# Reading a nanobody interface on a cyanobacterial protein

A single tryptophan, the only aromatic residue in the site, lies in a loop that runs beside a patch of largely hydrophobic strand residues. This surface belongs to our target, a peptide ABC transporter substrate-binding protein from Cyanobacteriota, of which the sequence may be just one domain.

Target: MAQEFVSVSTDAPLPSVASQMQPPAPPNRECLKHILIGSPQVVRSTIHNLHVRGYAEVTAWSPLQPTTNPGEVMSVLLRYVVRE

Starting nanobody (VHH): EVQLVESGGGLVQPGRSLTLSCAASGFTISDSTLGWYRQAPGKQRELVAAIVLDLPMYADSVKGRFTISRDNAKNSIYLQMNSLRPEDTALYYCAATDWRTREEYWGQGTQVTVSS

Predicted starting complex, target first:
């Protein structure tokens, strides 16, 4: 599974809201949603290439699932990235 | 325990509408690929509609007549089937693939029969 970067800010655990007027948790991570759609060969090759480039682990992608187009598959990656 | 429970099937006349429902429990549908499959007697199971990250897709045979939707608050997906035809007669299955666990889940199926 690909590891998402934790916030680079050193001052913010996620807040407990139990007893104080604390600002919301730092909004420094967002979910980037990826869908790959294509032939099984191209989708697998792309997932591998992204792994080689250090972008995401192969197992972080969903299993290949069919689309409604014959011969076509899809795979999903959710990656939480630091907002800059 | 994970379950998918379909409902809403039945016998209807051509041209009528049905809404199928699929209630999920034991996992959250927002992190899953969700789909409706159907299997007519003597035919292979086919993907009719799927929804991925709020992006719906449809088989050509149902495009414009069927609508897949998702209600995350009810942890449910739906298939609105309009302008039903005899060739839509099939056992309809709800299916989900959880992206994190990589498990595939299937419901028991609900029968739709379109006949005069």

Structures and outcomes are both computed, not measured, with each effect judged by comparing predicted interfaces. Numbering runs sequentially along each chain and follows no antibody scheme.

At the start, the nanobody's CDR2 covers the target's strands around Ile35, Met74 and Val76, and joins framework Leu47 against the target loop at Thr67 and Thr68. CDR3 follows that loop from Trp61 to Gln65 and also reaches the strands. Each round makes replacements in the baseline, meaning the best design so far.

## Round 1: Y58L and W99P

Tyr58 in CDR2 makes a backbone hydrogen bond to target Thr68, while Trp99 in CDR3 lies across target Ser62, Val76 and Leu78. Computed binding goes down sharply, and the variant cannot be placed reliably, so there are no new contacts to read. Proline removes a broad ring and constrains the backbone, a plausible cause, though Leu58 may contribute. The starting design remains the baseline.

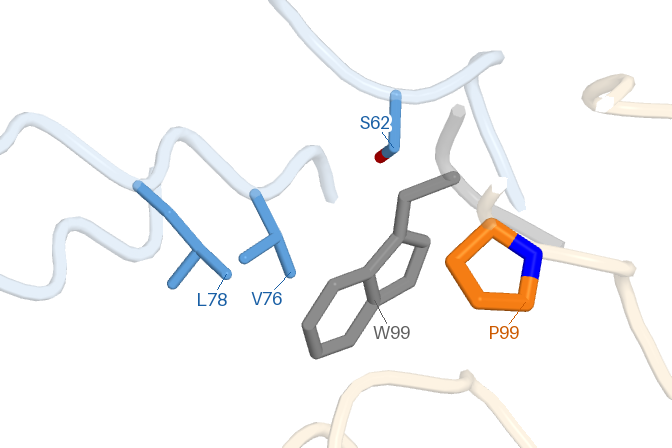
W99P laid onto the baseline pose, with the old side chain gray, the new one orange, and target Ser62, Val76 and Leu78 blue. Only one of the repeated predictions is pictured each time, with dashes for its possible hydrogen bonds; only those that persist from model to model count as bonds in the text.

## Round 2: T33S and M57R

Thr33 in CDR1 rests against target Gln65, and Met57 in CDR2 spans target Thr67, Thr68 and Met74. The variant is expected to be a much weaker binder and is set aside. Its position is uncertain, but arginine probably brings a costly charge to a spot suited to neutral methionine. Serine also gives up a methyl group.

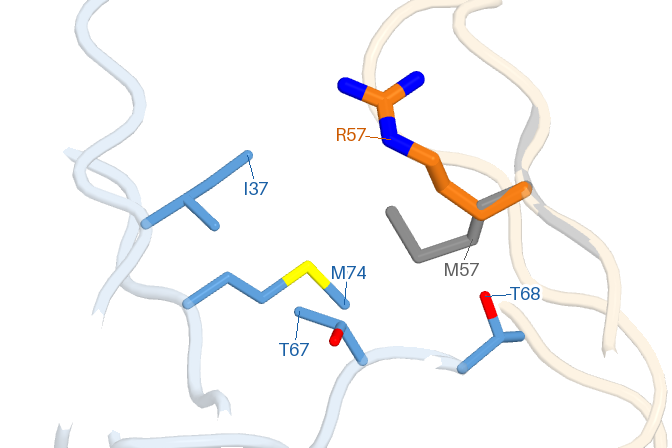
M57R laid onto the baseline pose, with target Ile37, Thr67, Thr68 and Met74.

## Round 3: L53V and R102Y

Leu53 in CDR2 sits on the target's strands at Lys33, Ile35 and Val76. Arg102 in CDR3 hydrogen-bonds to the backbone of target Trp61 and leans on Pro63. Computed binding falls steeply, with no dependable pose, and neither replacement is kept. Valine may be too short, and tyrosine is unlikely to reproduce arginine's hydrogen-bond geometry.

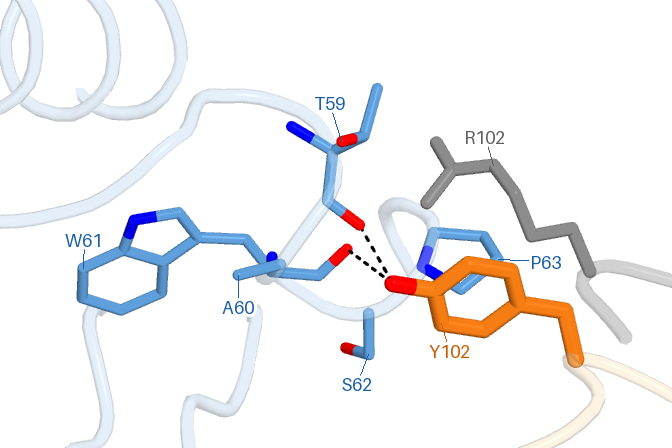
R102Y beside the target stretch from Thr59 to Pro63.

## Round 4: V52L and R102P

Val52 in CDR2 touches target Ile35 and Met74, while binder Arg102 reaches target Trp61 and Pro63. A far weaker binder is expected, so the baseline stands. No arrangement is convincing. Proline cannot donate arginine's hydrogen bond and may bend CDR3, which could explain the loss whatever leucine does.

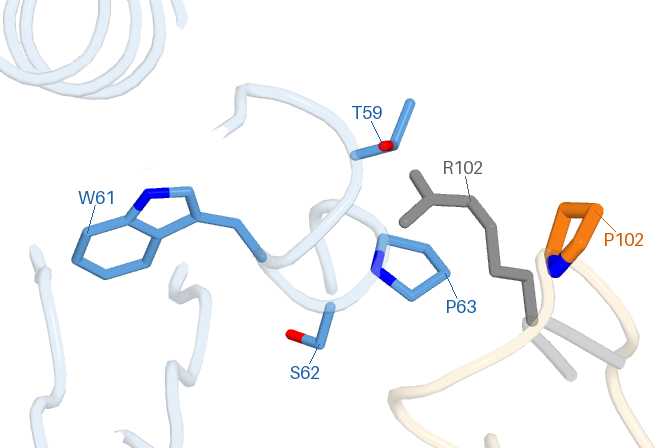
R102P overlaid on the baseline pose, with target Thr59, Trp61, Ser62 and Pro63.

## Round 5: V52T and T97N

Binder Val52 meets the nonpolar target pair Ile35 and Met74. Thr97 in CDR3 fits against target Pro63 and Gln65, hydrogen-bonding to the latter. Computed binding drops a long way, and both replacements are discarded. With the complex unresolved, we can only infer that threonine puts a hydroxyl on a greasy surface, or that asparagine misplaces the polar group facing Gln65.

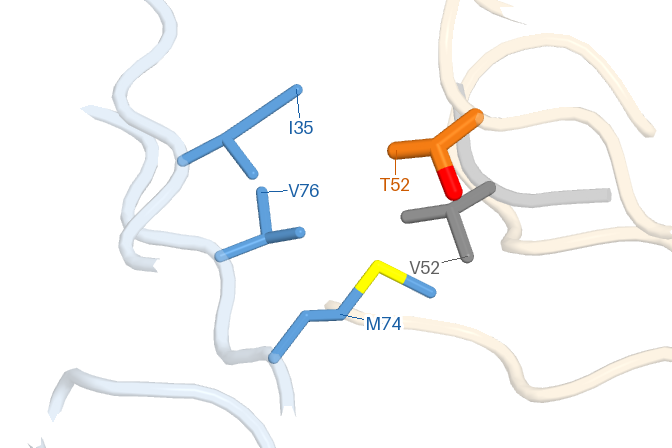
V52T near target Ile35, Met74 and Val76.

## Round 6: T33V and Y58W

These replacements alter binder Thr33, next to target Gln65, and binder Tyr58, with its backbone bond to target Thr68. The result is expected to be a much weaker binder, leaving the baseline as it is. There is no trustworthy pose. Losing a hydroxyl beside glutamine could matter, as could the larger ring, but the two cannot be separated.

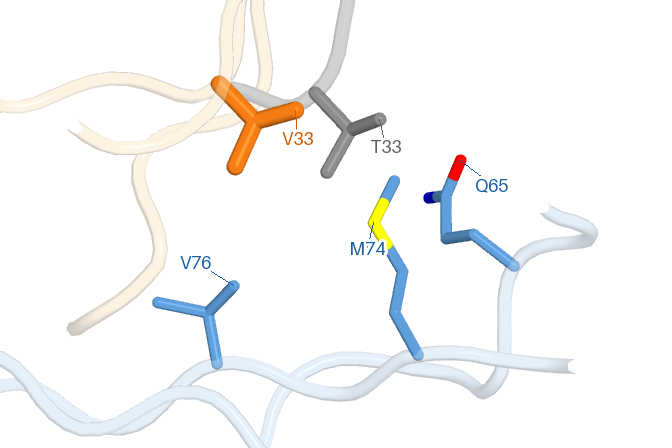
T33V with target Gln65, Met74 and Val76.

## Round 7: V52Y and Y58H

Both positions are in CDR2, where Val52 contacts target Ile35 and Met74 and Tyr58 bonds to target Thr68. Computed binding goes down, though less than in earlier rounds, and the pair is dropped. Placement is again uncertain. Tyrosine may fit poorly in valine's place, but the contacts do not explain why so large a change costs less.

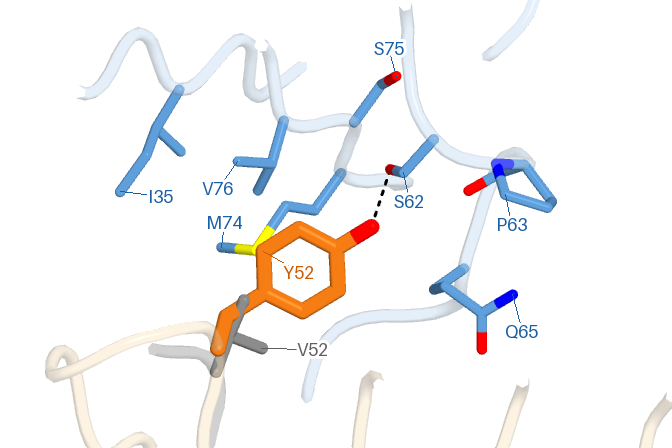
V52Y among target residues including Ile35, Pro63, Gln65, Met74 and Val76.

## Round 8: Y58N and R102T

Two hydrogen-bonding binder residues get shorter: Tyr58, linked to target Thr68, and Arg102, linked to target Trp61. Computed binding falls far below the baseline, which is retained. The variant finds no settled position. A backbone bond need not depend on the side chain, so threonine's short reach at 102 is the likelier culprit.

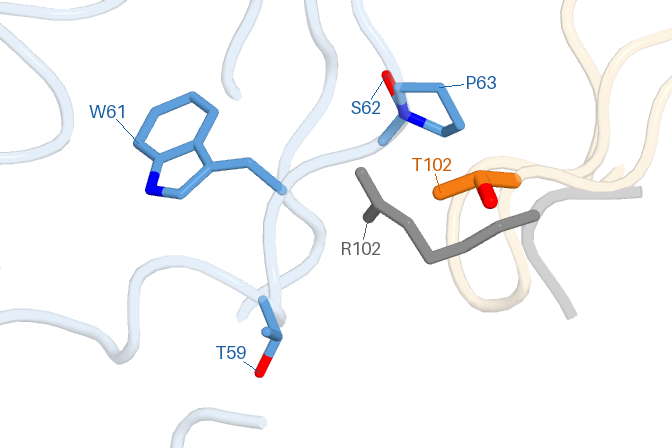
R102T laid onto the baseline pose, with target Thr59, Trp61, Ser62 and Pro63.

## Round 9: T33S and R102L

Binder Thr33 borders target Gln65, and binder Arg102 engages target Trp61 and Pro63. This variant is expected to be a far weaker binder and is not carried forward. Its contacts cannot be read with confidence. Leucine could in principle cover a proline but offers no side-chain hydrogen bond, hinting that arginine's polar tip matters, although Ser33 may share the blame.

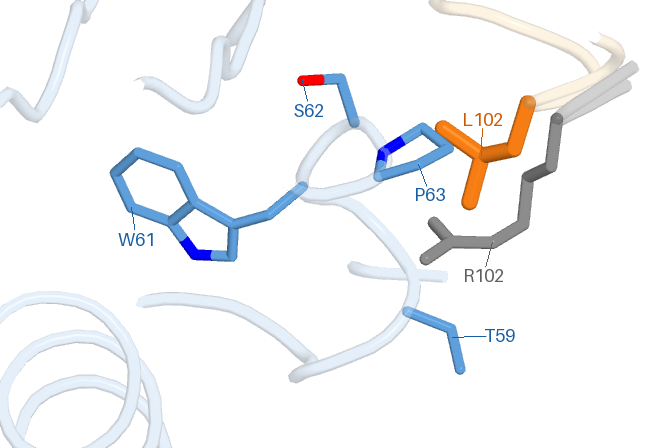
R102L overlaid on the baseline pose, near target Thr59, Trp61, Ser62 and Pro63.

## Round 10: M57Y and Y58Q

These CDR2 neighbours both meet target Thr68, with Met57 also touching target Thr67 and Met74. Computed binding goes down heavily, no clear pose emerges, and the baseline holds. A rigid ring probably cannot follow methionine's path between loop and strand, and might disturb the backbone bond next door.

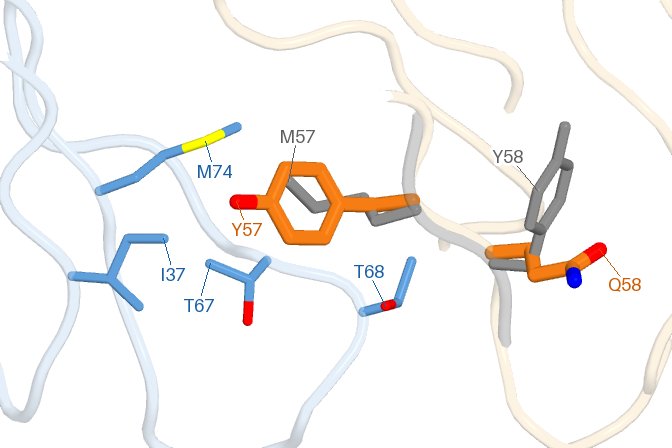
M57Y and Y58Q laid onto the baseline pose, with target Ile37, Thr67, Thr68 and Met74.

## Round 11: M57W and W99T

Binder Met57 bridges target Thr67, Thr68 and Met74, much as binder Trp99 bridges target Ser62, Val76 and Leu78. The expectation is a much weaker binder, and neither replacement stays. The docking is unreliable, but tryptophan plausibly crowds the first spot while threonine leaves the second underfilled.

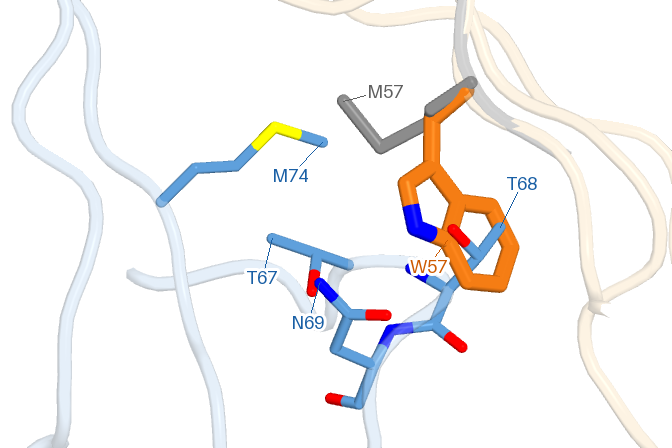
M57W overlaid on the baseline pose, with target Thr67, Thr68, Asn69 and Met74.

## Round 12: L55P and T97H

Leu55 in CDR2 only grazes target Ile35, whereas binder Thr97 sits against target Pro63 and bonds to Gln65. Computed binding drops sharply, so the baseline is unchanged. Without a credible pose, the candidates are a histidine too bulky for threonine's niche and a proline that reshapes CDR2.

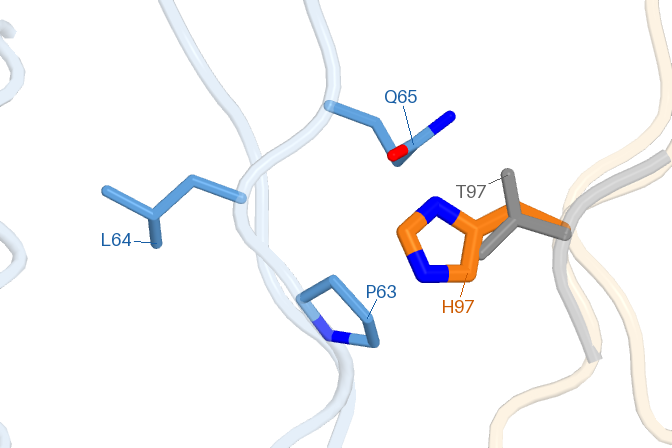
T97H laid onto the baseline pose, with target Pro63, Leu64 and Gln65.

## Round 13: D31M and Y58T

Asp31 in CDR1 just brushes target Leu78, and binder Tyr58 holds the backbone bond to target Thr68. Computed binding goes up, and both replacements enter the baseline.

Met31 now nestles against target Met21, Gln22 and Leu78. Thr58 keeps the backbone bond, showing that it needs no aromatic ring, and binder Leu47 gains a contact with target Pro66. A flexible nonpolar chain probably suits the surface around Leu78 better than a carboxylate, while the smaller residue at 58 may let the framework settle closer. Either could supply the gain.

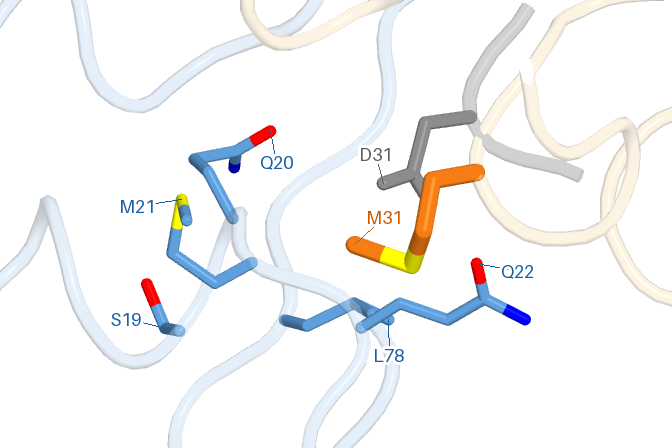
D31M with target Ser19, Gln20, Met21, Gln22 and Leu78.

## Round 14: M31N and T58Y

Binder Met31, lying against target Met21, Gln22 and Leu78, becomes asparagine, and binder Thr58, bonded to target Thr68, returns to tyrosine. The variant is expected to be a weaker binder, so Met31 and Thr58 stay.

Asn31 scarcely reaches Leu78, and binder Leu47 loses target Pro66, although the backbone bond survives. This mirrors the previous round and suggests that the added packing matters, but again both positions change together.

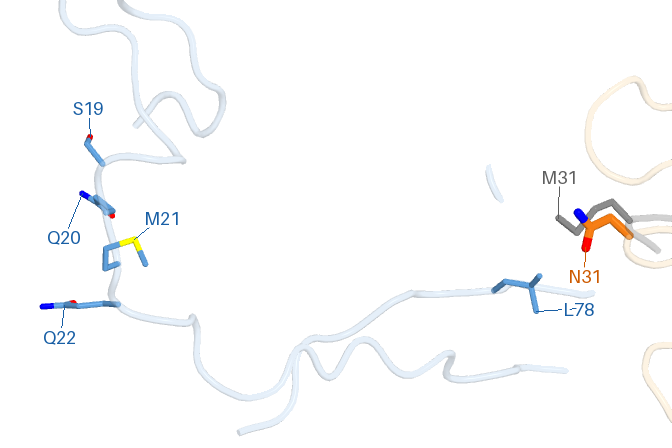
M31N with target Ser19, Gln20, Met21, Gln22 and Leu78.

## Round 15: W99R and R100F

In the baseline's CDR3, Trp99 covers target Ser62, Val76 and Leu78, and Arg100 touches target Met21. Computed binding goes down steeply, and the pair is rejected. The pose is indeterminate. Putting a charge over valine and leucine is probably costly, and an aromatic ring one position along apparently does not compensate.

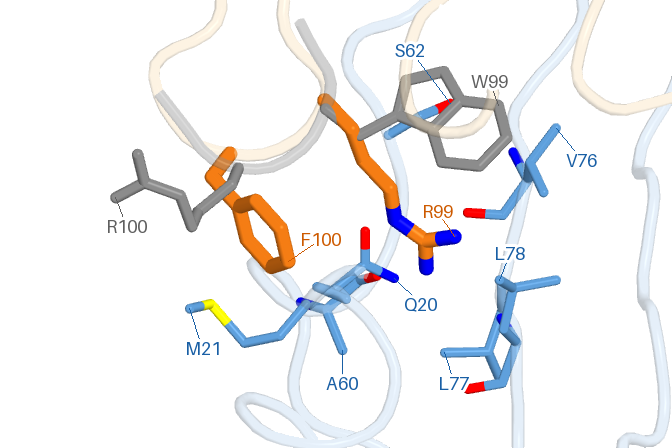
W99R and R100F laid onto the baseline pose, with target residues including Met21, Ser62, Val76 and Leu78.

## Round 16: V52L and R102N

Binder Val52 now rests on target Met74 and Val76, while binder Arg102 still holds target Trp61 and Pro63. A far weaker binder is expected, with no well-defined complex, and the baseline stays. Asparagine can donate a hydrogen bond but lacks arginine's length and charge, which may be the trouble. Leucine's effect remains unknown, since here too it accompanies the loss of Arg102.

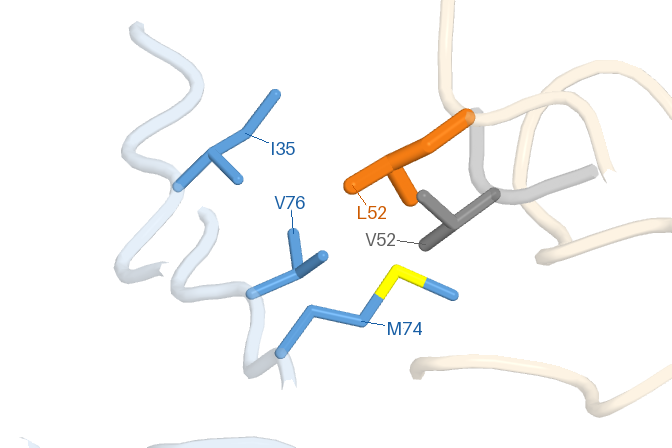
V52L beside target Ile35, Met74 and Val76.

## Round 17: M57L and W99F

Both replacements keep a hydrophobic side chain, one where Met57 meets target Thr67, Thr68 and Met74, the other where Trp99 meets target Ser62, Val76 and Leu78. Computed binding falls a long way, and neither is adopted. No reliable contacts are available, but the result suggests that at least one position needs a particular shape as well as hydrophobicity.

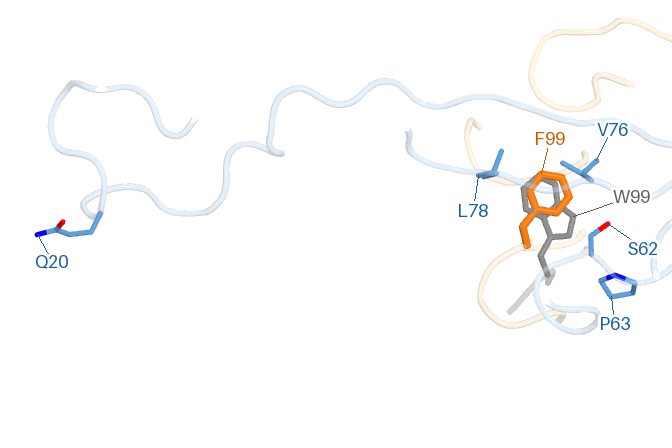
W99F with target Gln20, Ser62, Pro63, Val76 and Leu78.

## Round 18: P56A and T101S

Neither Pro56 in CDR2 nor Thr101 in CDR3 makes a consistent contact with the target. Computed binding goes up, and both replacements join the baseline. Ala56 and Ser101 make no lasting contact either, so contacts do not explain the gain. Each adjoins an interface residue, binder Met57 or Arg102, and might help its loop settle.

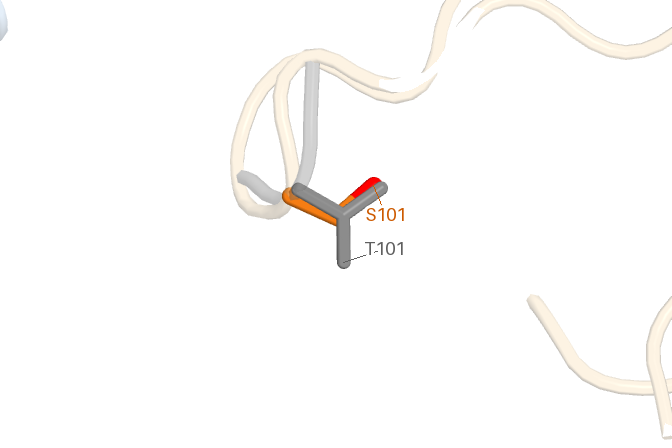
T101S, with no target residue near enough to draw.

## The resulting design

The best design comes from round 18 and carries D31M, P56A, Y58T and T101S. It is expected to be a much stronger binder than the start, and its interface is predicted with moderate confidence.

Final sequence: EVQLVESGGGLVQPGRSLTLSCAASGFTISMSTLGWYRQAPGKQRELVAAIVLDLAMTADSVKGRFTISRDNAKNSIYLQMNSLRPEDTALYYCAATDWRSREEYWGQGTQVTVSS

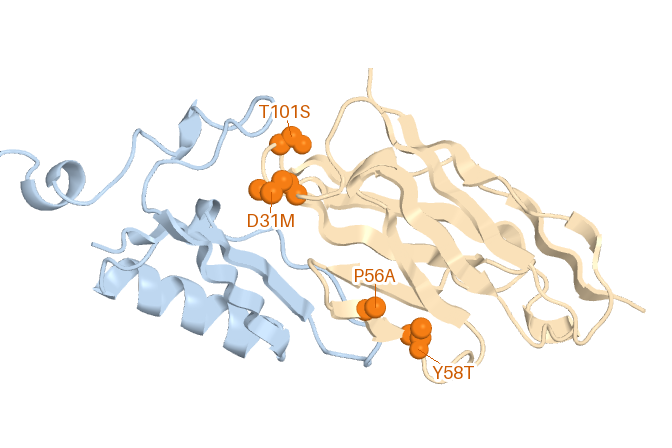
The whole final complex, with the target pale blue, the binder pale orange and the side chains that differ from the start as orange spheres.

## What this target wants

The predictions favor closely fitted nonpolar side chains over the target's strands. Binder Val52, Leu53 and Leu55 together cover target Lys33, Ile35, Met74, Val76 and Leu78. Flexible Met57 and broad Trp99 of the binder each bridge strand and loop.

Along the loop, the favored arrangement includes well-placed hydrogen bonds. The binder's small Thr97 bonds to target Gln65, with binder Thr33 alongside, and its long Arg102 reaches the backbone of target Trp61 and, in the final model, Thr59. Binder Thr58 makes the backbone bond to target Thr68, while framework Leu47 covers target Pro66 through Thr68.

Computed gains come from the margins: methionine at binder position 31 paired with threonine at 58, and smaller residues at 56 and 101. Met31 retains only its contact with target Leu78 in the final model, making that its most consistent partner.

The predictions argue against charge or rings at binder position 57, giving up tryptophan at 99 or arginine at 102, and disturbing the compact residues at 33, 52, 53 and 97. Every replacement is tested in a pair, so these individual preferences are inferences, but together they favor preserving the central side chains and adjusting those around them.